# Reading a Nanobody Interface on a PilT Protein-Like Target

The target is a PilT protein-like protein from Methanospirillum, possibly a single domain of it. The site spans strands, neighbouring helices and their connecting loops, and the binder is a 118-residue nanobody.

Target sequence: MNYLFDTHALITLFHNEPGHEIVQSIFEEIENGKADGFISTVTLTELKYLYFKRFGEDESEKRLHPILTSNLTIIPVTISIALSAGSIKKAGISLADAIIASTAREIQAVVVTGDTHFSEMGIEMKKYM

Starting nanobody: EVQLVESGGGLVQPGGSLTLSCAASGSTSNILKMAWYRQAPGKKRELVAGINWAGETGYADSVKGRFTISRDNAKNSVYLQMNSLRAEDTAVYYCAVHVMISTVRRHWGQGTLVTVSS

Here is the predicted structure of the unmutated complex.
């Protein structure tokens, strides 16, 4: 099973927020090699923005380090993913979410998210809230 | 298709060292991550170390400071330097890679046995 984590799912996992137990159990499958876990490079941009805005440069680097060194495989936004995301993007859907949906389709992943709108884009979800 | 061949396993005394090697061949132009897993008898398979395409490395807590992962992109190879080996490091060690061609797939090597005993 391929899992693609959105920004909030990663914050939930790495900061033990409500719902972290479900995300943690998925991460344990990934650690055991029973499943594969992924992050888009666009999600790294979102995490950096949120951490930098709230905590500044030094703390943002500290908070990103365990994510960057985790067993999650980073997927670049390829030309194919970018163009497909352009077809998904519409009013009410952020560009980042369109890229996540496009990535999930391309790698045949279930999106781990606390949000329901990925199903509206035809993407299978694993909701942790 | 990607083929992975591990080597370098063997019998070693506690406190000793081994270097594991894994060579990838076939459709290797888009390797996103290379990793070592291990599985001891009666235990779950566990991640030991990983290295991504940007050179970021990660380690299981049980091996931090003792094991070092590295790669040689020209040879499509990943290495695991294992120092200060302990009996609890005894396991079959598996190389794994994530490759993105049209979609992403994980490929496993056949495994190489590491035995640590006096």
């Amino acid at each position: 099973m391929n899992y693609l984590f959105d920004t909030h799912a990663l914050i939930t996992l790495f900061h033990n927020e409500p719902g972290h137990e479900i995300v943690q159990s998925i991460f344990e499958e990934i650690e055991n090699g029973k499943a594969d876990g992924f992050i888009s490079t666009v999600t790294l941009t979102e995490l950096k923005y949120l951490y930098f805005k709230r905590f500044g440069e030094d703390e943002s680097e500290k908070r990103l380090h365990p994510i960057l060194t985790s067993n999650l495989t980073i997927i670049p936004v390829t030309i194919s993913i970018a163009l497909s995301a352009g077809s998904i993007k519409k009013a009410g859907i952020s560009l980042a979410d369109a890229i996540i949906a496009s990535t999930a389709r391309e790698i045949q992943a279930v999106v781990v998210t606390g949000d329901t709108h990925f199903s509206e884009m035809g993407i299978e979800m694993k909701k942790y809230m | 298709e990607v083929q992975l061949v591990e080597s370098g396993g063997g019998l070693v005394q506690p406190g000793g060292s081994l270097t594991l090697s894994c060579a990838a061949s076939g459709s290797t132009s888009n390797i996103l991550k290379m990793a070592w897993y291990r599985q001891a008898p009666g235990k779950k398979r566990e991640l030991v170390a990983g290295i991504n395409w940007a050179g970021e490395t990660g380690y299981a807590d049980s091996v931090k400071g003792r094991f070092t992962i590295s790669r040689d992109n020209a040879k499509n190879s990943v290495y695991l330097q294992m120092n200060s080996l302990r009996a609890e490091d005894t396991a079959v060690y598996y190389c794994a890679v994530h490759v993105m061609i049209s979609t992403v797939r994980r490929h496993w090597g056949q495994g190489t046995l590491v035995t640590v005993s006096s």

Every structure and binding effect here is a computed prediction, not a measurement. Residues are numbered sequentially along each chain, not by an antibody scheme. Each candidate adds one mutation to the running best, initially the starting nanobody, and is compared with it.

## 1. S102R

Problem: What happens when S102R replaces a small CDR3 serine with a long, positive arginine?

Solution: The mutation is predicted to be helpful, and this candidate becomes the running best. Both residues only graze target Glu106, while binder Lys33 loses a hydrogen bond to the backbone of target Ser70. These contacts do not explain the gain.

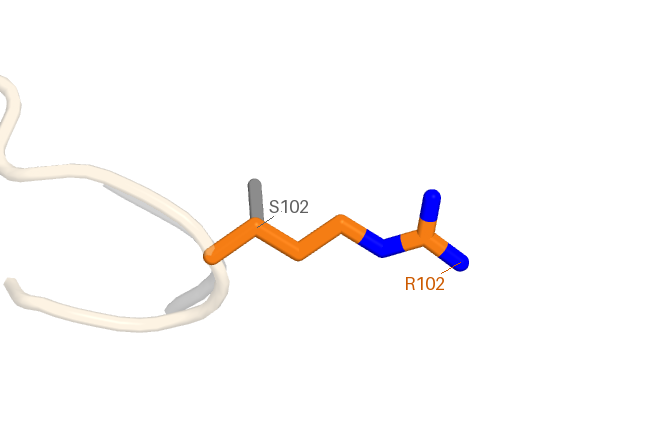
S102R, with the old side chain gray and the new one orange; target residues, blue in close-ups, are too distant to be drawn here. Only one of the repeated predictions is pictured each time, with dashes for its possible hydrogen bonds; the text follows the consensus of the predictions, so the two can differ.

## 2. M100G

Problem: M100G removes a CDR3 side chain altogether. How does the candidate fare?

Solution: The change is predicted to be very harmful. Binder Met100 rests against target Ile75, whereas the glycine version cannot be placed reliably on the target. Losing hydrophobic contact and loosening the loop may both contribute.

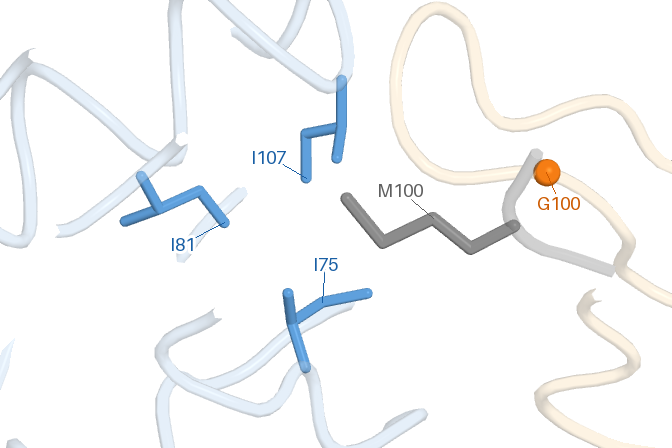
M100G, with target Ile75, Ile81 and Ile107.

## 3. V104Y

Problem: What follows when V104Y trades a compact CDR3 valine for tyrosine?

Solution: A harmful effect is predicted. Tyrosine keeps valine's contacts with target Phe38 and Ile107 and adds packing and a hydrogen bond to target Asp36. However, binder His98 loses both kinds of contact with that aspartate, and binder Lys33 leaves target Thr73. The larger ring seems to gain at its neighbours' expense.

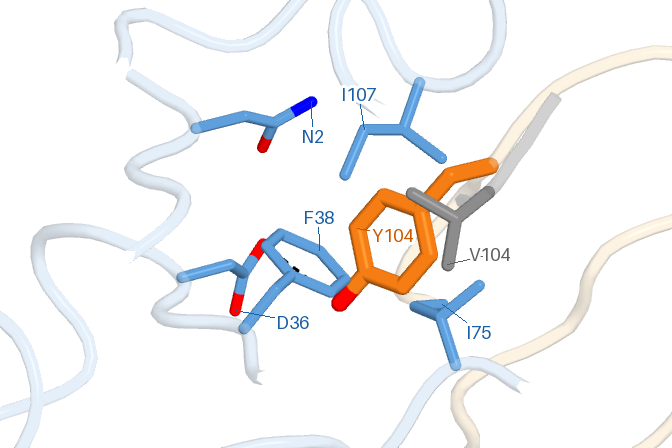
V104Y, with target residues including Asp36, Phe38 and Ile107.

## 4. E56L

Problem: In CDR2, E56L exchanges a negative charge for a hydrophobic side chain. What should we expect?

Solution: Leucine is predicted to be helpful and joins Arg102 in the running best. Glutamate only brushes target Leu68 and Thr69, but leucine settles against Leu68, plausibly burying nonpolar surface. In the binder's framework, Lys44 gains contact with target Asn32, and Trp108 with target Gly33.

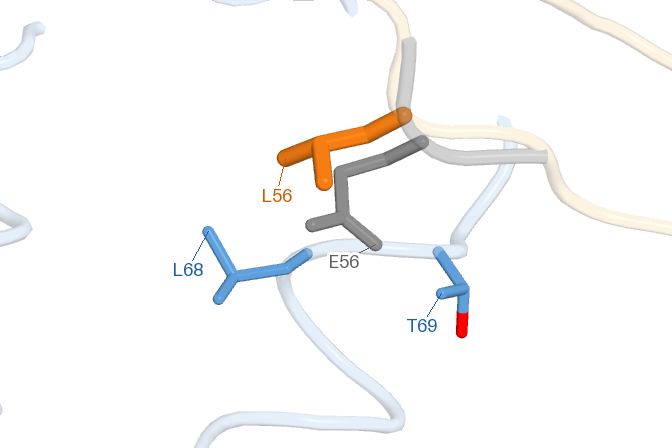
E56L, beside target Leu68 and Thr69.

## 5. I101V

Problem: I101V shortens a CDR3 side chain by one carbon. What is the effect?

Solution: It is predicted to be harmless but no improvement, so the running best stands. Neither residue holds a steady contact with the target, which probably explains the indifference. Binder Met100 gains contact with target Glu106, without evident benefit.

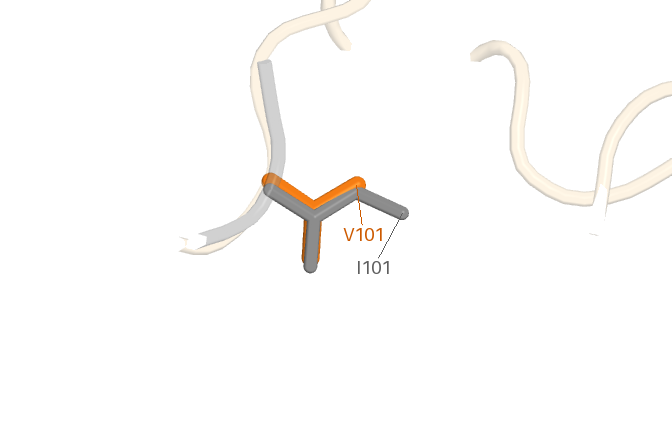
I101V, with no target residue near enough to draw.

## 6. R102N

Problem: How does the design respond when R102N puts a neutral amide in place of this CDR3 arginine?

Solution: The swap is predicted to be harmless, ranking about level, and Arg102 stays. Asparagine skims target Glu106 just as arginine does, and binder Met100 gains contact with that glutamate. A positive charge therefore seems unnecessary here.

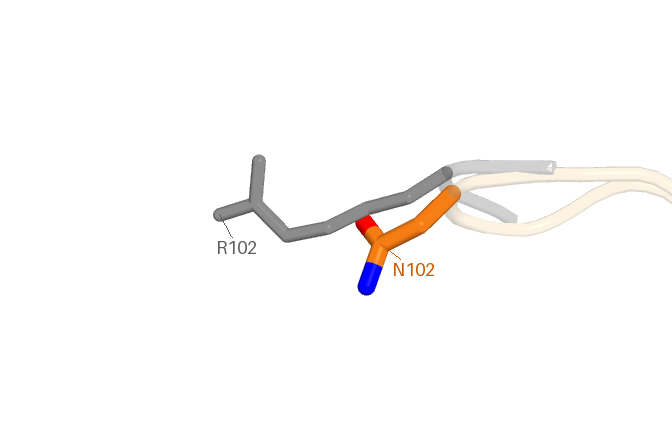
R102N, with no target residue within drawing range.

## 7. W53S

Problem: W53S turns a bulky CDR2 tryptophan into serine. Which way does the prediction move?

Solution: The mutation is predicted to be helpful and is carried forward with S102R and E56L. Tryptophan donates a hydrogen bond to the backbone of target Ile74, while serine has no lasting contact. Binder Asn52, however, gains a hydrogen bond to the backbone of target Leu68. Removing the ring may let CDR2 sit more comfortably.

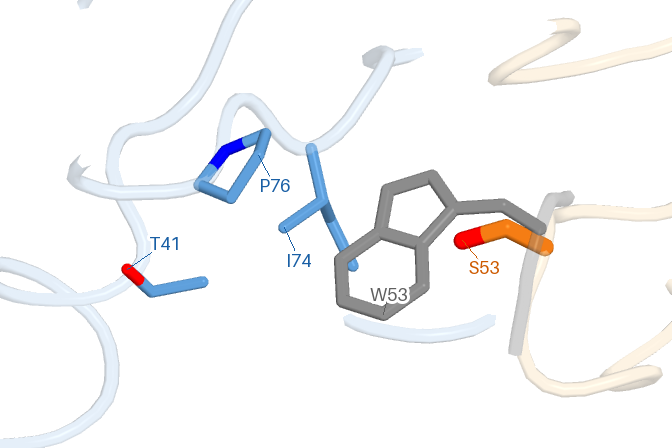
W53S, with target Thr41, Ile74 and Pro76.

## 8. K33L

Problem: What does K33L do by replacing a CDR1 lysine with nonpolar leucine?

Solution: It is predicted to be strongly harmful. Lysine hydrogen-bonds to the backbone of target Ser70 and lies against target Asn71 and Thr73. Leucine retains only Thr73, and binder Arg45 loses its hydrogen bond to the backbone of target Asn32. A wholly nonpolar side chain may be poorly suited to this polar patch.

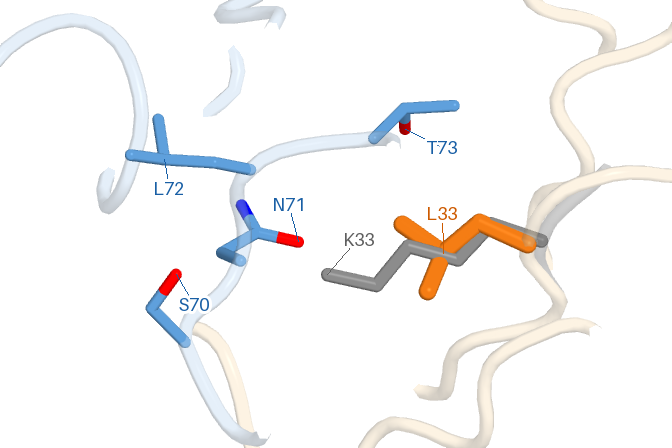
K33L, with target Ser70, Asn71, Leu72 and Thr73.

## 9. G58R

Problem: G58R places arginine where CDR2 has a glycine. How does it compare?

Solution: The prediction is that it is very harmful. Glycine makes only glancing contact with target Thr69, while arginine presses against target Thr69 and Ser70 and forms a salt bridge with target Glu31. Yet hydrogen bonds vanish between binder Lys33 and the target Ser70 backbone, and between binder His98 and target Thr73. The added bulk probably disturbs the surrounding fit.

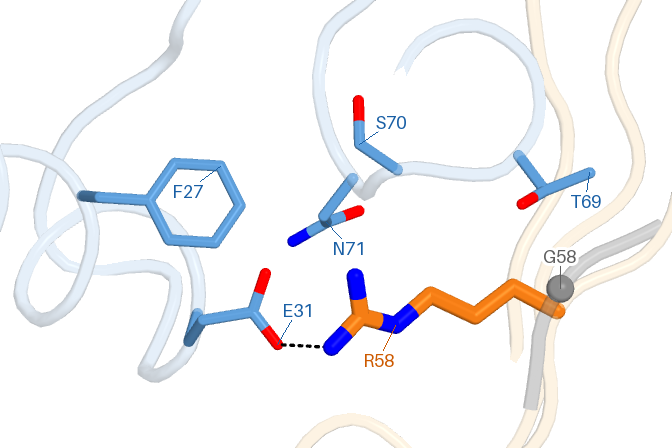
G58R, with target residues including Glu31, Thr69 and Ser70.

## 10. R106S

Problem: Late in CDR3, R106S substitutes serine for arginine. What results?

Solution: Serine is predicted to be harmful. Arginine forms a salt bridge with target Asp36, hydrogen-bonds to the backbone of target Gly33 and packs against both. Serine scarcely reaches the aspartate, suggesting that length and positive charge are useful here.

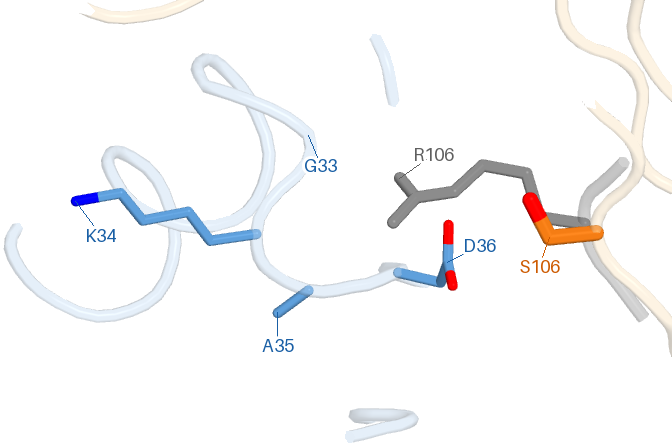
R106S, with target Gly33, Lys34, Ala35 and Asp36.

## 11. H98E

Problem: How does H98E, histidine to glutamate near the start of CDR3, affect the design?

Solution: The effect is predicted to be severely harmful. Histidine hydrogen-bonds to target Asp36 and Thr73, nestling against both and against target Phe38. With glutamate, no dependable binding arrangement emerges. Repulsion from the target's aspartate is a likely cause.

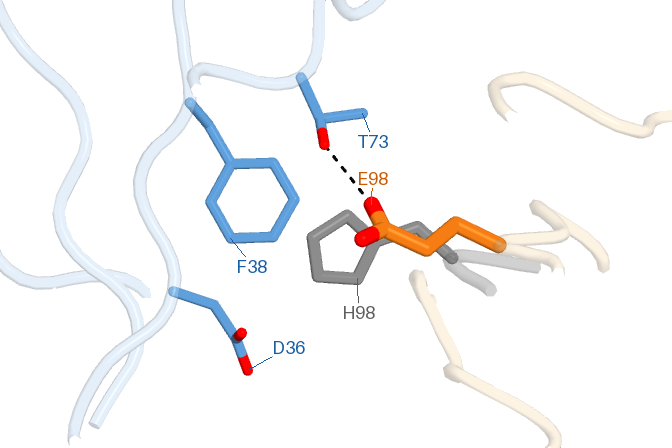
H98E, with target Asp36, Phe38 and Thr73.

## 12. G58S

Problem: G58S gives the CDR2 glycine position a small polar side chain. What happens?

Solution: This is predicted to be very harmful. Serine turns a light touch on target Thr69 into packing, but binder Lys33 loses its bond to target Ser70 and its contact with target Asn71. Binder Arg45 also lets go of target Asn32. Since small and large replacements both fare badly, the position may need glycine's tiny size or backbone freedom.

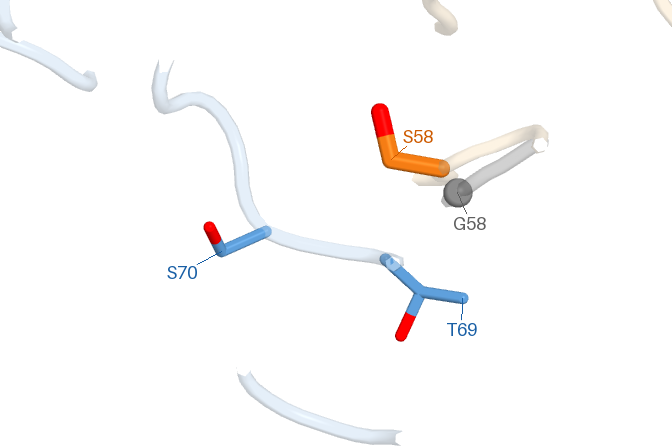
G58S, beside target Thr69 and Ser70.

## 13. M100I

Problem: M100I exchanges one hydrophobic CDR3 residue for another. Where does the candidate rank?

Solution: Isoleucine is predicted to be highly harmful. Methionine's packing against target Ile75 disappears with no steady replacement, as does the bond from binder Arg45 to target Asn32. Hydrophobicity alone seems insufficient, and methionine's flexible, unbranched reach may be what fits.

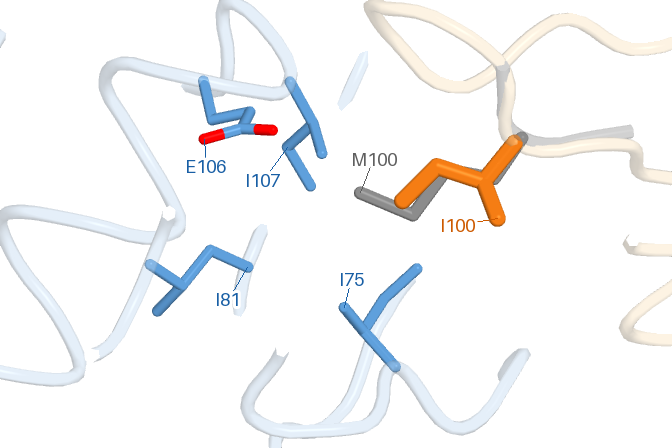
M100I, with target Ile75, Ile81, Glu106 and Ile107.

## 14. K33Y

Problem: What comes of K33Y, which brings a hydroxyl-bearing aromatic ring into CDR1?

Solution: The mutation is predicted to be harmful. Tyrosine preserves the packing against target Asn71 and Thr73, but hydrogen-bonds to Asn71 instead of the target Ser70 backbone. Its polar tip may suit the patch better than leucine does, while its bulk may fit less well than lysine.

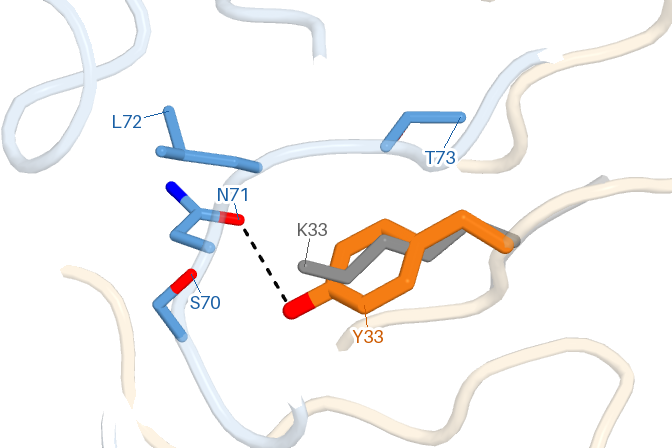
K33Y, with target Ser70 through Thr73.

## 15. V104R

Problem: V104R makes a short, nonpolar CDR3 side chain long and charged. What is the outcome?

Solution: A strongly harmful effect is predicted. Valine's contacts with target Phe38 and Ile107 disappear, and arginine finds no stable partner. Binder Tyr37, Arg45 and Thr103 also lose contacts with target Gly33, Asn32 and Glu106, respectively. This hydrophobic spot apparently accommodates charge and bulk poorly.

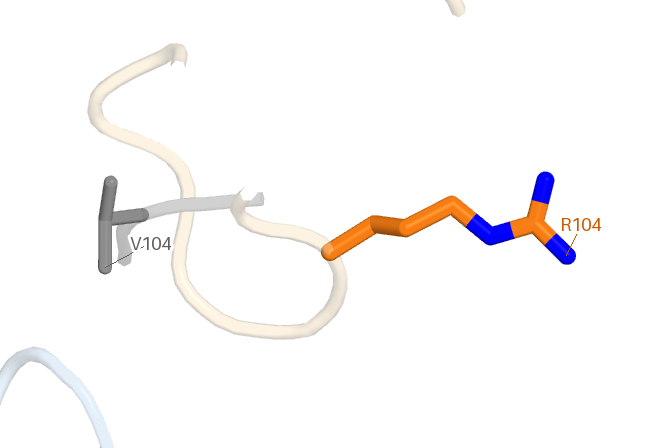
V104R, with the old binder laid onto the new pose and no target residue close enough to draw.

## 16. R102I

Problem: What if R102I installs a branched hydrophobic residue in CDR3?

Solution: The substitution is predicted to be very harmful. Isoleucine grazes target Glu106 as arginine does, so local contacts offer no explanation. Farther away, binder Tyr37 leaves target Gly33, and binder Arg45 loses its bond to target Asn32. An indirect effect through loop shape is possible.

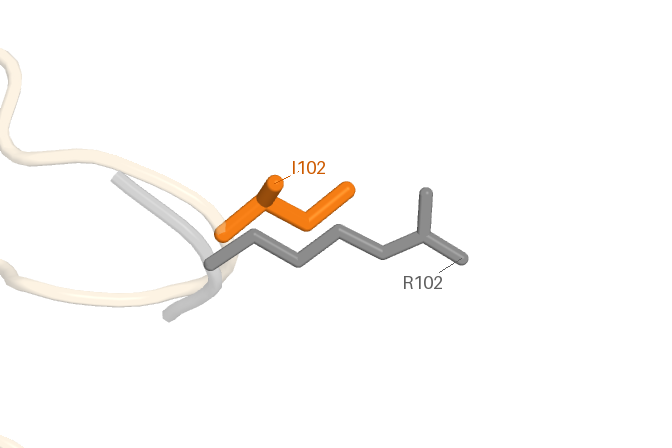
R102I, with no target residue near enough to appear.

## 17. K33H

Problem: K33H replaces the CDR1 lysine with a small polar ring. How does it fare?

Solution: Histidine is predicted to be harmless, ranking about the same, and the running best keeps lysine. It loses the contacts with target Ser70 and Asn71 and retains only target Thr73, just as leucine does. Those contacts therefore cannot explain the gap between the two replacements, although histidine's polarity might.

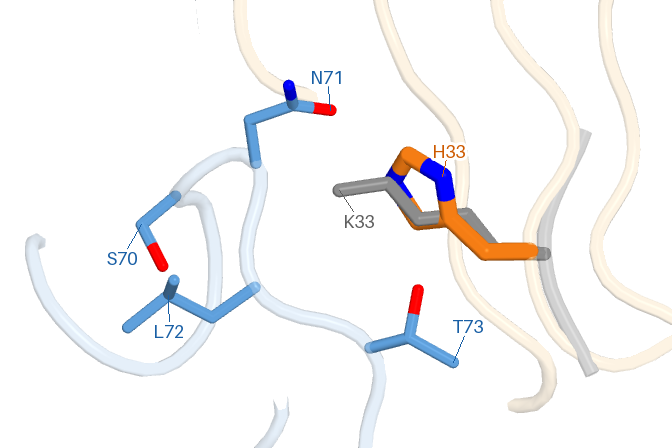
K33H, with target Ser70, Asn71, Leu72 and Thr73.

## What the target wants

The best design overall is candidate 7, carrying S102R, E56L and W53S. Its predicted binding ranks far above the start's, and its interface is modelled with confidence.

Final nanobody: EVQLVESGGGLVQPGGSLTLSCAASGSTSNILKMAWYRQAPGKKRELVAGINSAGLTGYADSVKGRFTISRDNAKNSVYLQMNSLRAEDTAVYYCAVHVMIRTVRRHWGQGTLVTVSS

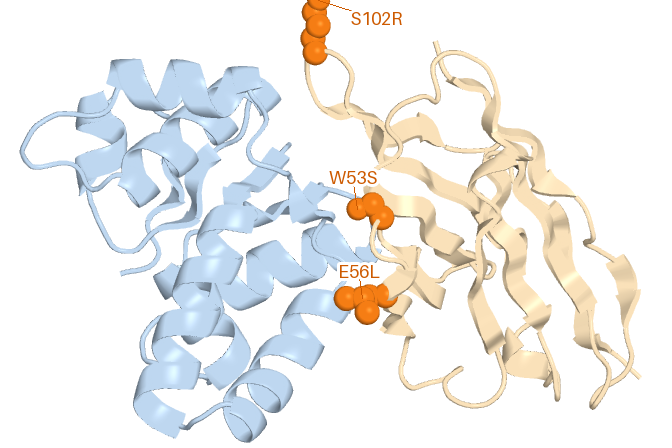
The whole final complex, with the target pale blue, the binder pale orange and side chains that differ from the start as orange spheres.

In the binder's CDR3, the predictions favor His98 for hydrogen bonding to target Asp36 and Thr73, flexible Met100 against target Ile75, compact Val104 against target Phe38 and Ile107, and positive Arg106 beside target Asp36. Binder position 102 does best with arginine or asparagine, despite making little contact.

Elsewhere in the binder, they favor polar lysine or histidine at 33, small serine over tryptophan at 53, hydrophobic leucine at 56 and glycine at 58. Framework residues Tyr37, Arg45, Leu47 and Trp108 also meet the target, though no candidate tests them.

The predictions argue against an acid at binder position 98, glycine or branching at 100, bulk at 104, a short neutral residue at 106, branched hydrophobic residues at 33 or 102, and an added side chain at 58. On this surface, they reward a new contact when the surrounding interface stays intact.